Target, a protein of the cold-shock DNA-binding family: MATGTVKWFNSTKGFGFIQPDNGGRDVFLHISAVERAGLAAPADGQKVSYEEQSGRDGRTSAEQLAYE

Starting binder, a nanobody (VHH): QVQLVESGGGLVQAGGSLRLSCAASGSLSGLVLMGWYRQAPGKQRELVAVILGNGGLWYADSVEGRSTISSDNAKNTVYLQLSSLKPEDTAVYYCNAFLEDLRRPGGYLDYWGQGTQVTVSS

Co-folded model of the target and the binder:
């Protein structure tokens, strides 16, 4: 379980980025992960917890999203 | 200014494969991501696959396991390999480049190609 802050989210494009609290690389957030969590689209600056999807083929995206 | 030119579309039988290419010209300074969208007749345009400026990848559930996005930085070209094609994959596929606008803090630039038709017959 990781935590971070939504850097920005564009509902028209259907994606945004999370800035991790630990200072790592920004994490891609697709609107489908927001929808699967049953959440409204996040505002910029929304604090979140998430699981980072880490595939060996270079995938990096957020899932199991929750707002704090 | 950025121009995007797609190629590689066409007619293919179900179960077949295609490789789509997107050649970018112009400055890619500030690139956030390049990606492929598709739009089937009567449907909304949907994001299919993304390659991030930092090298990360993302795929829509509908093409997961059947597609690979990659890039050739020397040619400023992004590829989408589609395999195990289904009639449901029939759509116009559009290349997109999404960049930070380095002249306007907080601004973005959004460039689109004209699209390439993919038709999958049963």
């Amino acid at each position: 379980m990781a935590t971070g802050t939504v850097k920005w989210f564009n509902s028209t494009k259907g994606f945004g980025f999370i800035q991790p609290d630990n200072g790592g690389r920004d994490v891609f957030l697709h609107i489908s992960a927001v929808e699967r969590a049953g959440l409204a689209a996040p505002a910029d600056g929304q604090k979140v917890s998430y699981e980072e999807q880490s595939g060996r083929d270079g995938r990096t995206s957020a899932e199991q999203l929750a707002y704090e | 200014q950025v121009q995007l030119v797609e190629s590689g579309g066409g007619l293919v039988q179900a179960g077949g494969s295609l490789r789509l290419s997107c050649a970018a010209s112009g400055s890619l300074s500030g690139l956030v991501l390049m990606g492929w969208y598709r739009q089937a007749p009567g449907k909304q345009r949907e994001l299919v696959a993304v390659i991030l400026g930092n090298g990360g990848l993302w795929y829509a559930d509908s093409v997961e396991g059947r597609s690979t996005i990659s890039s050739d930085n020397a040619k400023n070209t992004v590829y989408l390999q589609l395999s195990s094609l289904k009639p449901e994959d029939t759509a116009v596929y559009y290349c997109n480049a999404f960049l930070e606008d380095l002249r306007r803090p907080g601004g973005y630039l959004d460039y689109w190609g004209q699209g390439t038709q993919v038709t999958v017959s049963s």

The site centered on the target's exposed aromatic residues W8, F15, F17, F28 and H30. From the nanobody's CDR1, V32 and L33 lay against target F17 and F15, respectively. In CDR2, L52 and W58 together covered target F17, F28 and H30, while L57 met target D57. In CDR3, F98 and Y108 touched target W8, and N96, F98 and D110 gathered around target K13. Framework D61 formed a salt bridge with target R36.

All structures and binding effects described here were predicted by computation, and none was measured. Numbering runs sequentially along each chain rather than following an antibody scheme, and every swap is in the binder. Each mutant was built on and compared with the baseline, the best design up to that point.

## Mutant 1: L57Y and F98V

Swapping in L57Y and F98V lowered predicted affinity. Binder L57 had rested on target D57, and F98 on target W8, K13 and F15. The mutant could not be placed reliably, so its contacts were unknown. Valine may have been too small to span those three side chains, though either swap could have been responsible.

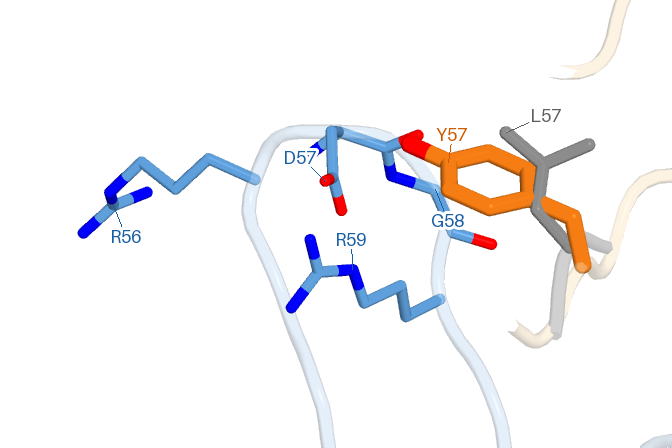
L57Y laid onto the earlier pose, with the old side chain gray, the new one orange and target R56, D57, G58 and R59 blue. Throughout, dashed lines are the polar contacts of just the one model drawn; only those that persist from model to model count as bonds in the text.

## Mutant 2: L52R and L57V

The pair L52R and L57V ranked lower than the baseline. Binder L52 had sat against target F17 and F28, and L57 against target D57. No dependable binding geometry emerged, but putting a charge where leucine met two nonpolar rings was one plausible cost.

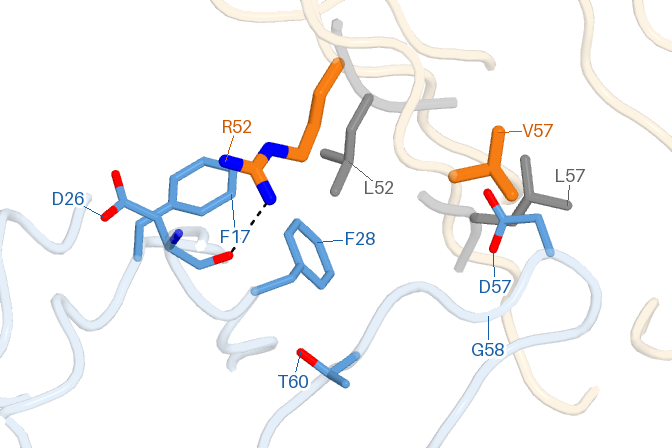
L52R and L57V near target F17, F28 and D57.

## Mutant 3: L52Q and L57N

L52Q with L57N made a poorer predicted binder. Both leucines became neutral, polar amides, and the pose was uncertain. Glutamine, like arginine, gives up favorable interactions with water when buried, so target F17 and F28 may have preferred a hydrocarbon neighbor. The accompanying swaps at binder position 57 kept that reading tentative.

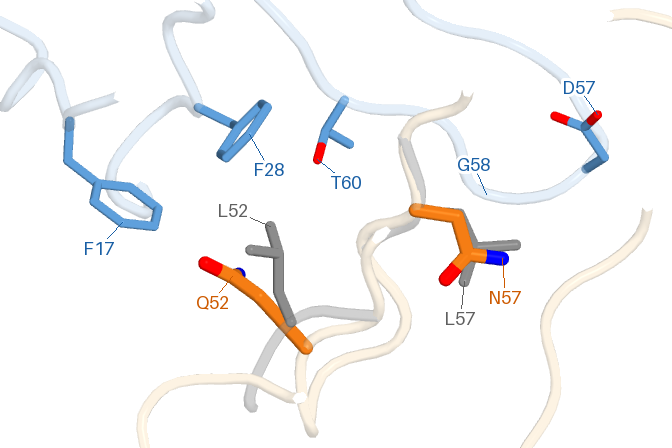
L52Q and L57N laid onto the earlier pose, beside target F17, F28 and D57.

## Mutant 4: F98L and D110N

Predicted affinity fell with F98L and D110N. Both original residues had touched target K13, with binder D110 supplying a salt bridge. The new contacts could not be established, but the swaps removed an aromatic ring and a negative charge, two features well suited to a lysine.

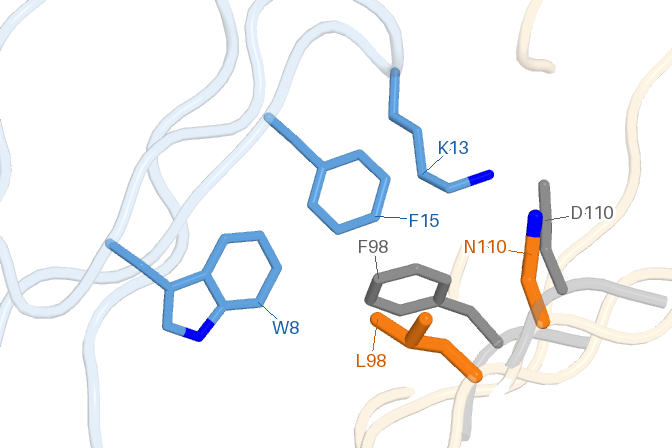
F98L and D110N with target W8, K13 and F15.

## Mutant 5: D110L

On its own, D110L was expected to reduce affinity. Leucine cannot reproduce aspartate's salt bridge to target K13. Although the modelled complex was too uncertain to inspect, this single swap suggested that the charge pair was useful. The starting nanobody remained the baseline.

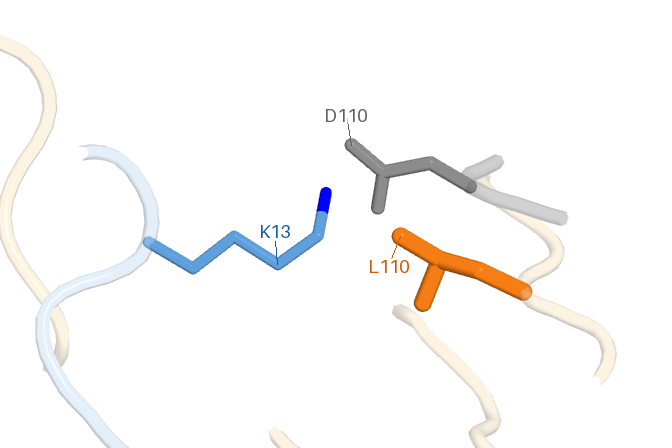
D110L beside target K13.

## Mutant 6: W58F and Y59H

With W58F and Y59H, predicted affinity rose sharply. Binder F58 kept tryptophan's contacts with target F28 and H30 and also reached target S61. Neither tyrosine nor histidine at binder position 59 touched the target consistently. Elsewhere, framework Y37 gained a hydrogen bond to the backbone of target K13, while binder L52 lost contact with target F17.

The smaller ring may have let the nanobody settle more snugly, but the two swaps were not tested separately. Both entered the baseline.

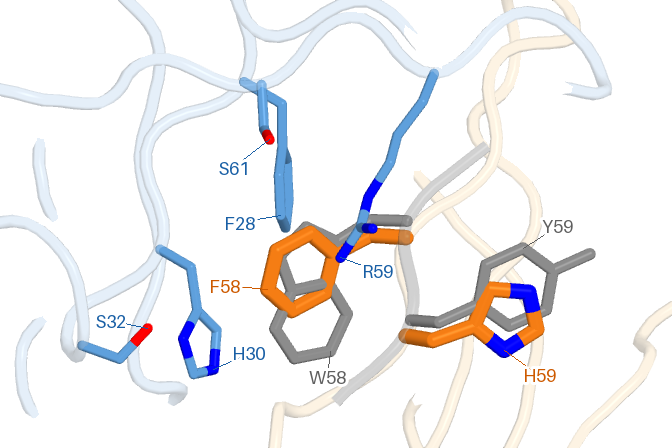
W58F and Y59H with target F28, H30, S32, R59 and S61.

## Mutant 7: N54D and Y108F

Adding N54D and Y108F gave a better predicted binder. Binder N54 had only grazed target R25 and D26, whereas D54 rested against that arginine. Their opposite charges may have helped, although no salt bridge appeared. Binder F108 stayed on target W8 without tyrosine's hydrogen bond, and binder V32 picked up target F15. The gain could not be assigned to one swap, and both were carried forward.

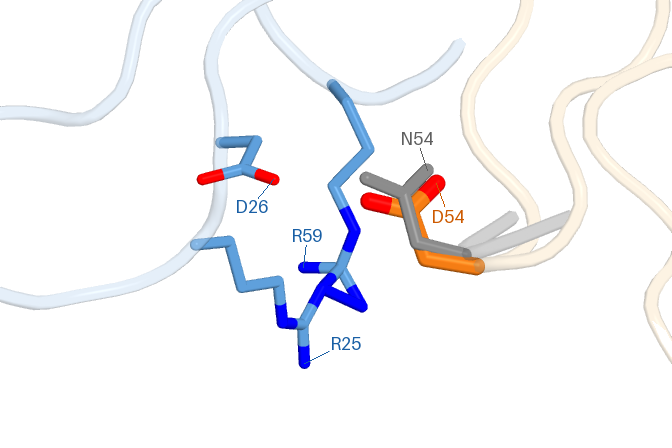
N54D near target R25, D26 and R59.

## Mutant 8: G56R

The single swap G56R ranked higher. Glycine had made no lasting contact, but the arginine lay against target R25 and T60 and hydrogen-bonded to the backbone of target D26. Next door, binder L57 gained contacts with target G58 and R59, including a backbone-to-backbone hydrogen bond with the former.

These additions apparently outweighed the cost of bringing a positive charge close to target R25. Arginine's long chain and flat tip allow it to pack and donate hydrogen bonds at once. G56R joined the baseline.

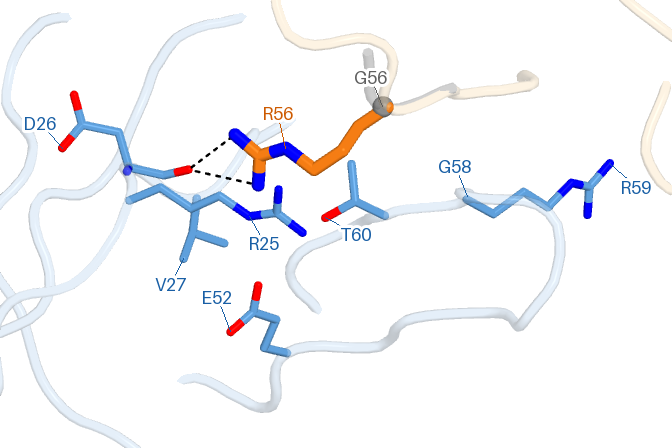
G56R among target R25, D26, G58, R59 and T60.

## Mutant 9: R56G and F58W

Two reversions, R56G and F58W, left predicted affinity far lower. Glycine gave up the arginine's contacts and only brushed target G58. Tryptophan kept target F28 and H30 but exchanged target S61 for R59. Binder L57 lost its backbone bond to target G58 while regaining target D57, and CDR1 lost contacts too, suggesting a loosening beyond the swapped positions.

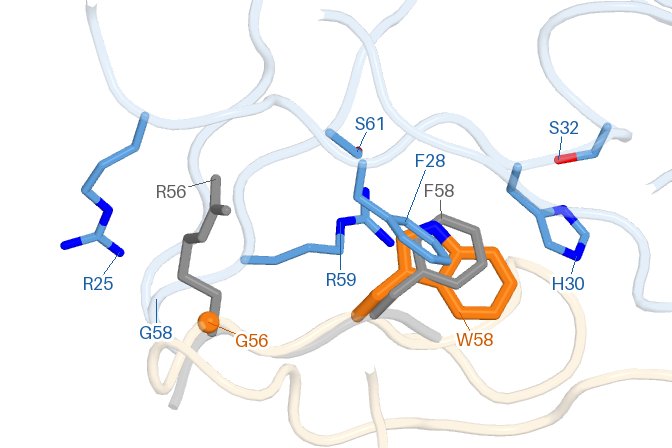
R56G and F58W with target R25, F28, H30, G58, R59 and S61.

## Mutant 10: F58S and F108H

F58S together with F108H produced a much poorer predicted binder. Serine still touched target F28 but no longer reached H30 or S61, while histidine remained on target W8. Binder V50 gained target F28, but binder V32 lost target W8 and F15, and binder L33 lost target F28. Thinner coverage of the aromatic surface was a likely explanation.

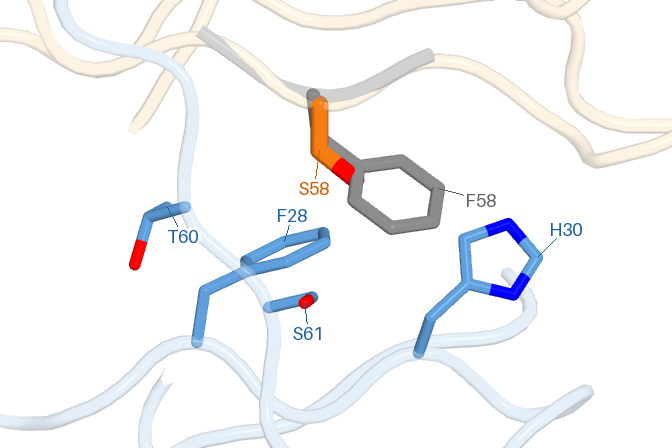
F58S beside target F28, H30, T60 and S61.

## Mutant 11: F58W and F108Y

Restoring two original aromatics through F58W and F108Y lowered predicted affinity. Tyrosine recovered its hydrogen bond to target W8, while tryptophan held target F28 and H30 but missed S61. Binder V32, L33 and V50 changed contacts as in the previous mutant. The bulkier pair may have disturbed how CDR1 sat, at a cost the extra hydrogen bond did not repay.

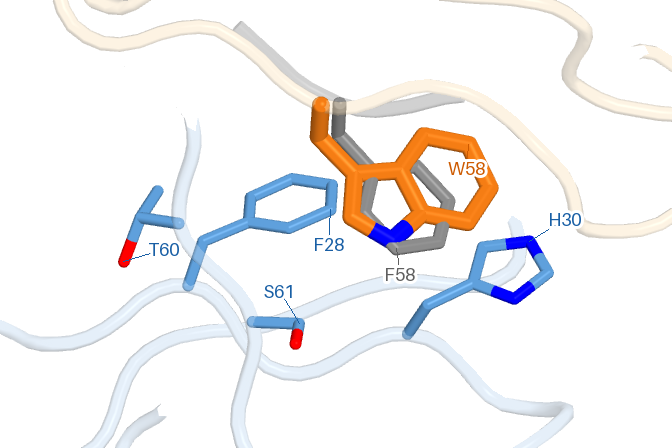
F58W beside target F28, H30, T60 and S61.

## Mutant 12: R56N and F98Q

The mutant carrying R56N and F98Q ranked far lower. It had no trustworthy placement, leaving only the old contacts as clues. Asparagine may have lacked the reach to bridge target R25, D26 and T60, and glutamine offered a polar amide where a ring had met target W8, K13 and F15.

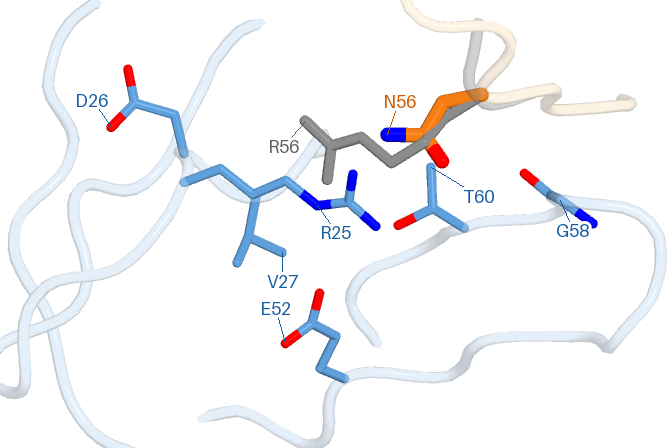
R56N laid onto the earlier pose, near target R25, D26 and T60.

## Mutant 13: R56Y and F58Y

Predicted affinity fell steeply with R56Y and F58Y. The first swap removed the arginine that had bonded to the backbone of target D26, and the second added a hydroxyl to the ring seated against target F28, H30 and S61. With the pose unresolved, contacts could not explain which change mattered.

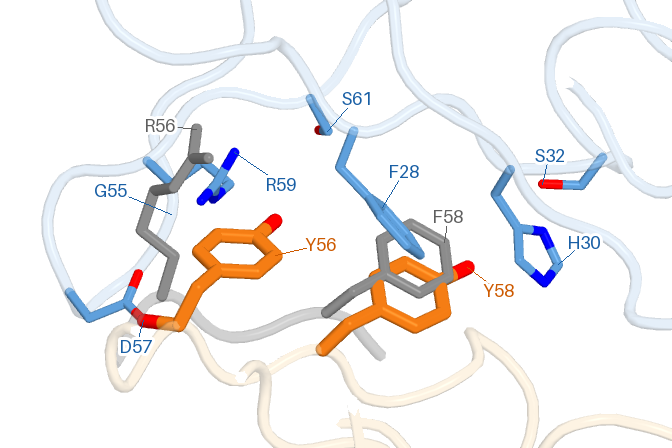
R56Y and F58Y with target F28, H30, G55, R59 and S61.

## Mutant 14: V32I and R56Y

Combining V32I and R56Y was expected to reduce affinity greatly. Isoleucine retained valine's partners, target W8, F15 and F17. Tyrosine, however, met target F28, G55 and R59 instead of R25, D26 and T60. The nanobody shifted, and its L57 lost the backbone bond to target G58. A new salt bridge between binder D54 and target R59 did not compensate. The contacts pointed toward R56Y, though the added bulk of V32I could have contributed.

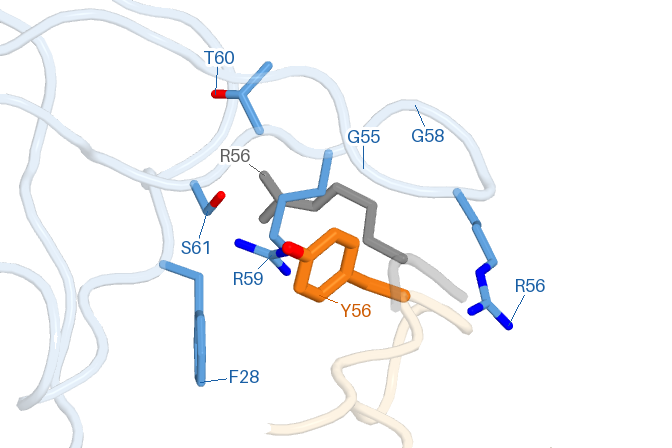
R56Y among target F28, G55, G58, R59 and T60.

## Mutant 15: L52R and F58K

L52R and F58K yielded a far poorer predicted binder. The nanobody adopted a different pose, with arginine on target F28 and H30, where the baseline's leucine had met F17 and F28. Lysine kept only target H30 from phenylalanine's partners and formed a salt bridge with target E35. That charge pair seemed a poor exchange for nonpolar cover over the target's rings.

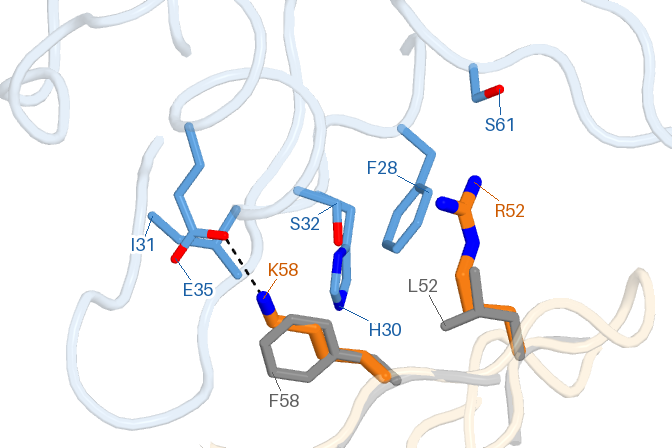
L52R and F58K near target F28, H30 and E35, with the old binder laid onto the new pose.

## Mutant 16: L33F

L33F alone ranked much lower than the baseline. Phenylalanine kept leucine's contacts with target F15 and F28 and added K13. Meanwhile, binder W112 lost target K13, and binder L57 and H59 both lost target R59. The larger ring may have acted as a wedge, gaining a local contact while easing other parts of the interface apart.

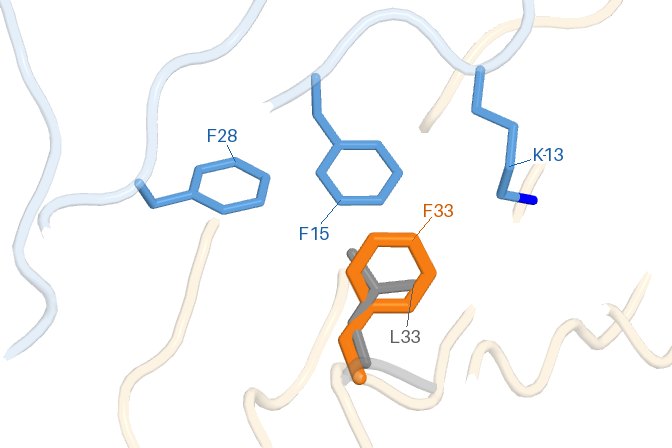
L33F with target K13, F15 and F28.

## Mutant 17: L33I and F108E

After L33I and F108E, predicted affinity was far lower. Isoleucine preserved contact with target F15 and F28 and added R59. Glutamate left target W8 and formed a salt bridge with target K7, but also sat near the like-charged target D26. The pose shifted, and binder V32 lost target W8, F15 and F17. That lost packing probably outweighed the new charge pair, whichever swap caused it.

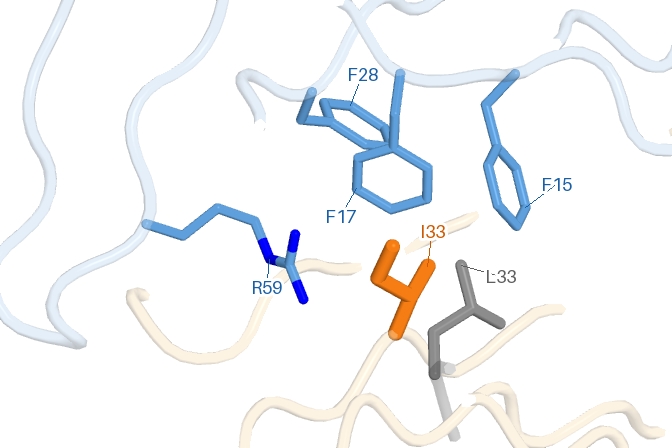
L33I with target F15, F17, F28 and R59.

## Mutant 18: F98I

The lone swap F98I caused a large fall in predicted affinity. No convincing arrangement emerged to show what became of the contacts with target W8, K13 and F15. Since isoleucine is also hydrophobic, phenylalanine's size and flat ring probably mattered. That fit the earlier mutants with valine, leucine or glutamine here, although each carried a second swap.

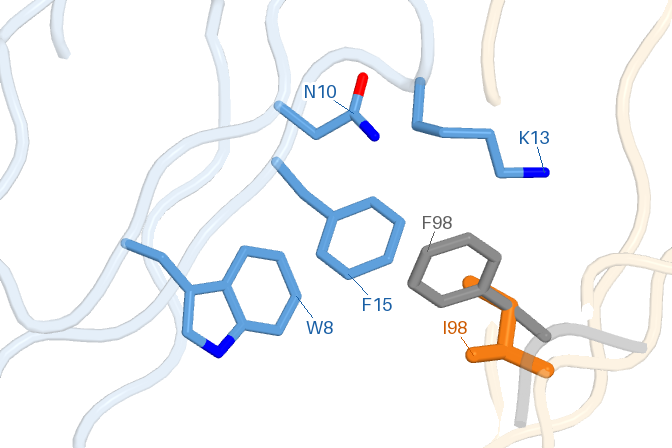
F98I laid onto the earlier pose, beside target W8, N10, K13 and F15.

## What this target wants from a binder

The best design was mutant 8, which carried N54D, G56R, W58F, Y59H and Y108F. It ranked far higher than the starting nanobody, and its interface was predicted with confidence.

Its sequence: QVQLVESGGGLVQAGGSLRLSCAASGSLSGLVLMGWYRQAPGKQRELVAVILGDGRLFHADSVEGRSTISSDNAKNTVYLQLSSLKPEDTAVYYCNAFLEDLRRPGGFLDYWGQGTQVTVSS

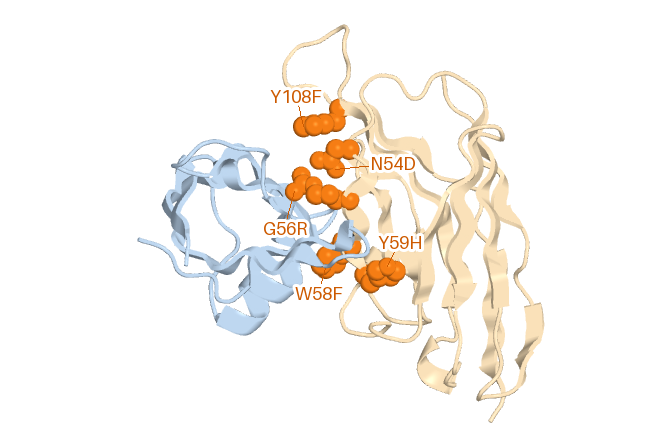
The whole final complex, with the target pale blue, the binder pale orange and side chains that differ from the start as orange spheres.

The predictions favored closely fitted, nonpolar cover for the target's aromatic surface. Binder F98 lay against target W8, K13 and F15, and every mutant replacing it ranked lower. Binder F58 met target F28, H30 and S61, and binder F108 met target W8, though support for these two phenylalanines came only from paired swaps. The aliphatic binder residues V32, L33 and L52 completed the cover.

Around that core, the predictions favored specific polar partners. Binder R56 reached the backbone of target D26, alongside backbone bonds from binder L57 to target G58 and T60. Binder D110 paired with target K13, which also hydrogen-bonded with binder Y37 and N96. The salt bridge from binder D61 to target R36 persisted but was never tested.

The clearest changes to avoid were losing the ring at binder position 98, adding one at 33 and replacing the acid at 110 with a hydrophobic residue. Paired swaps also argued against polar or charged residues at 52 and 58, histidine or glutamate at 108, and tyrosine at 56. In these predictions, a new salt bridge did not rescue a mutant whose pose had moved.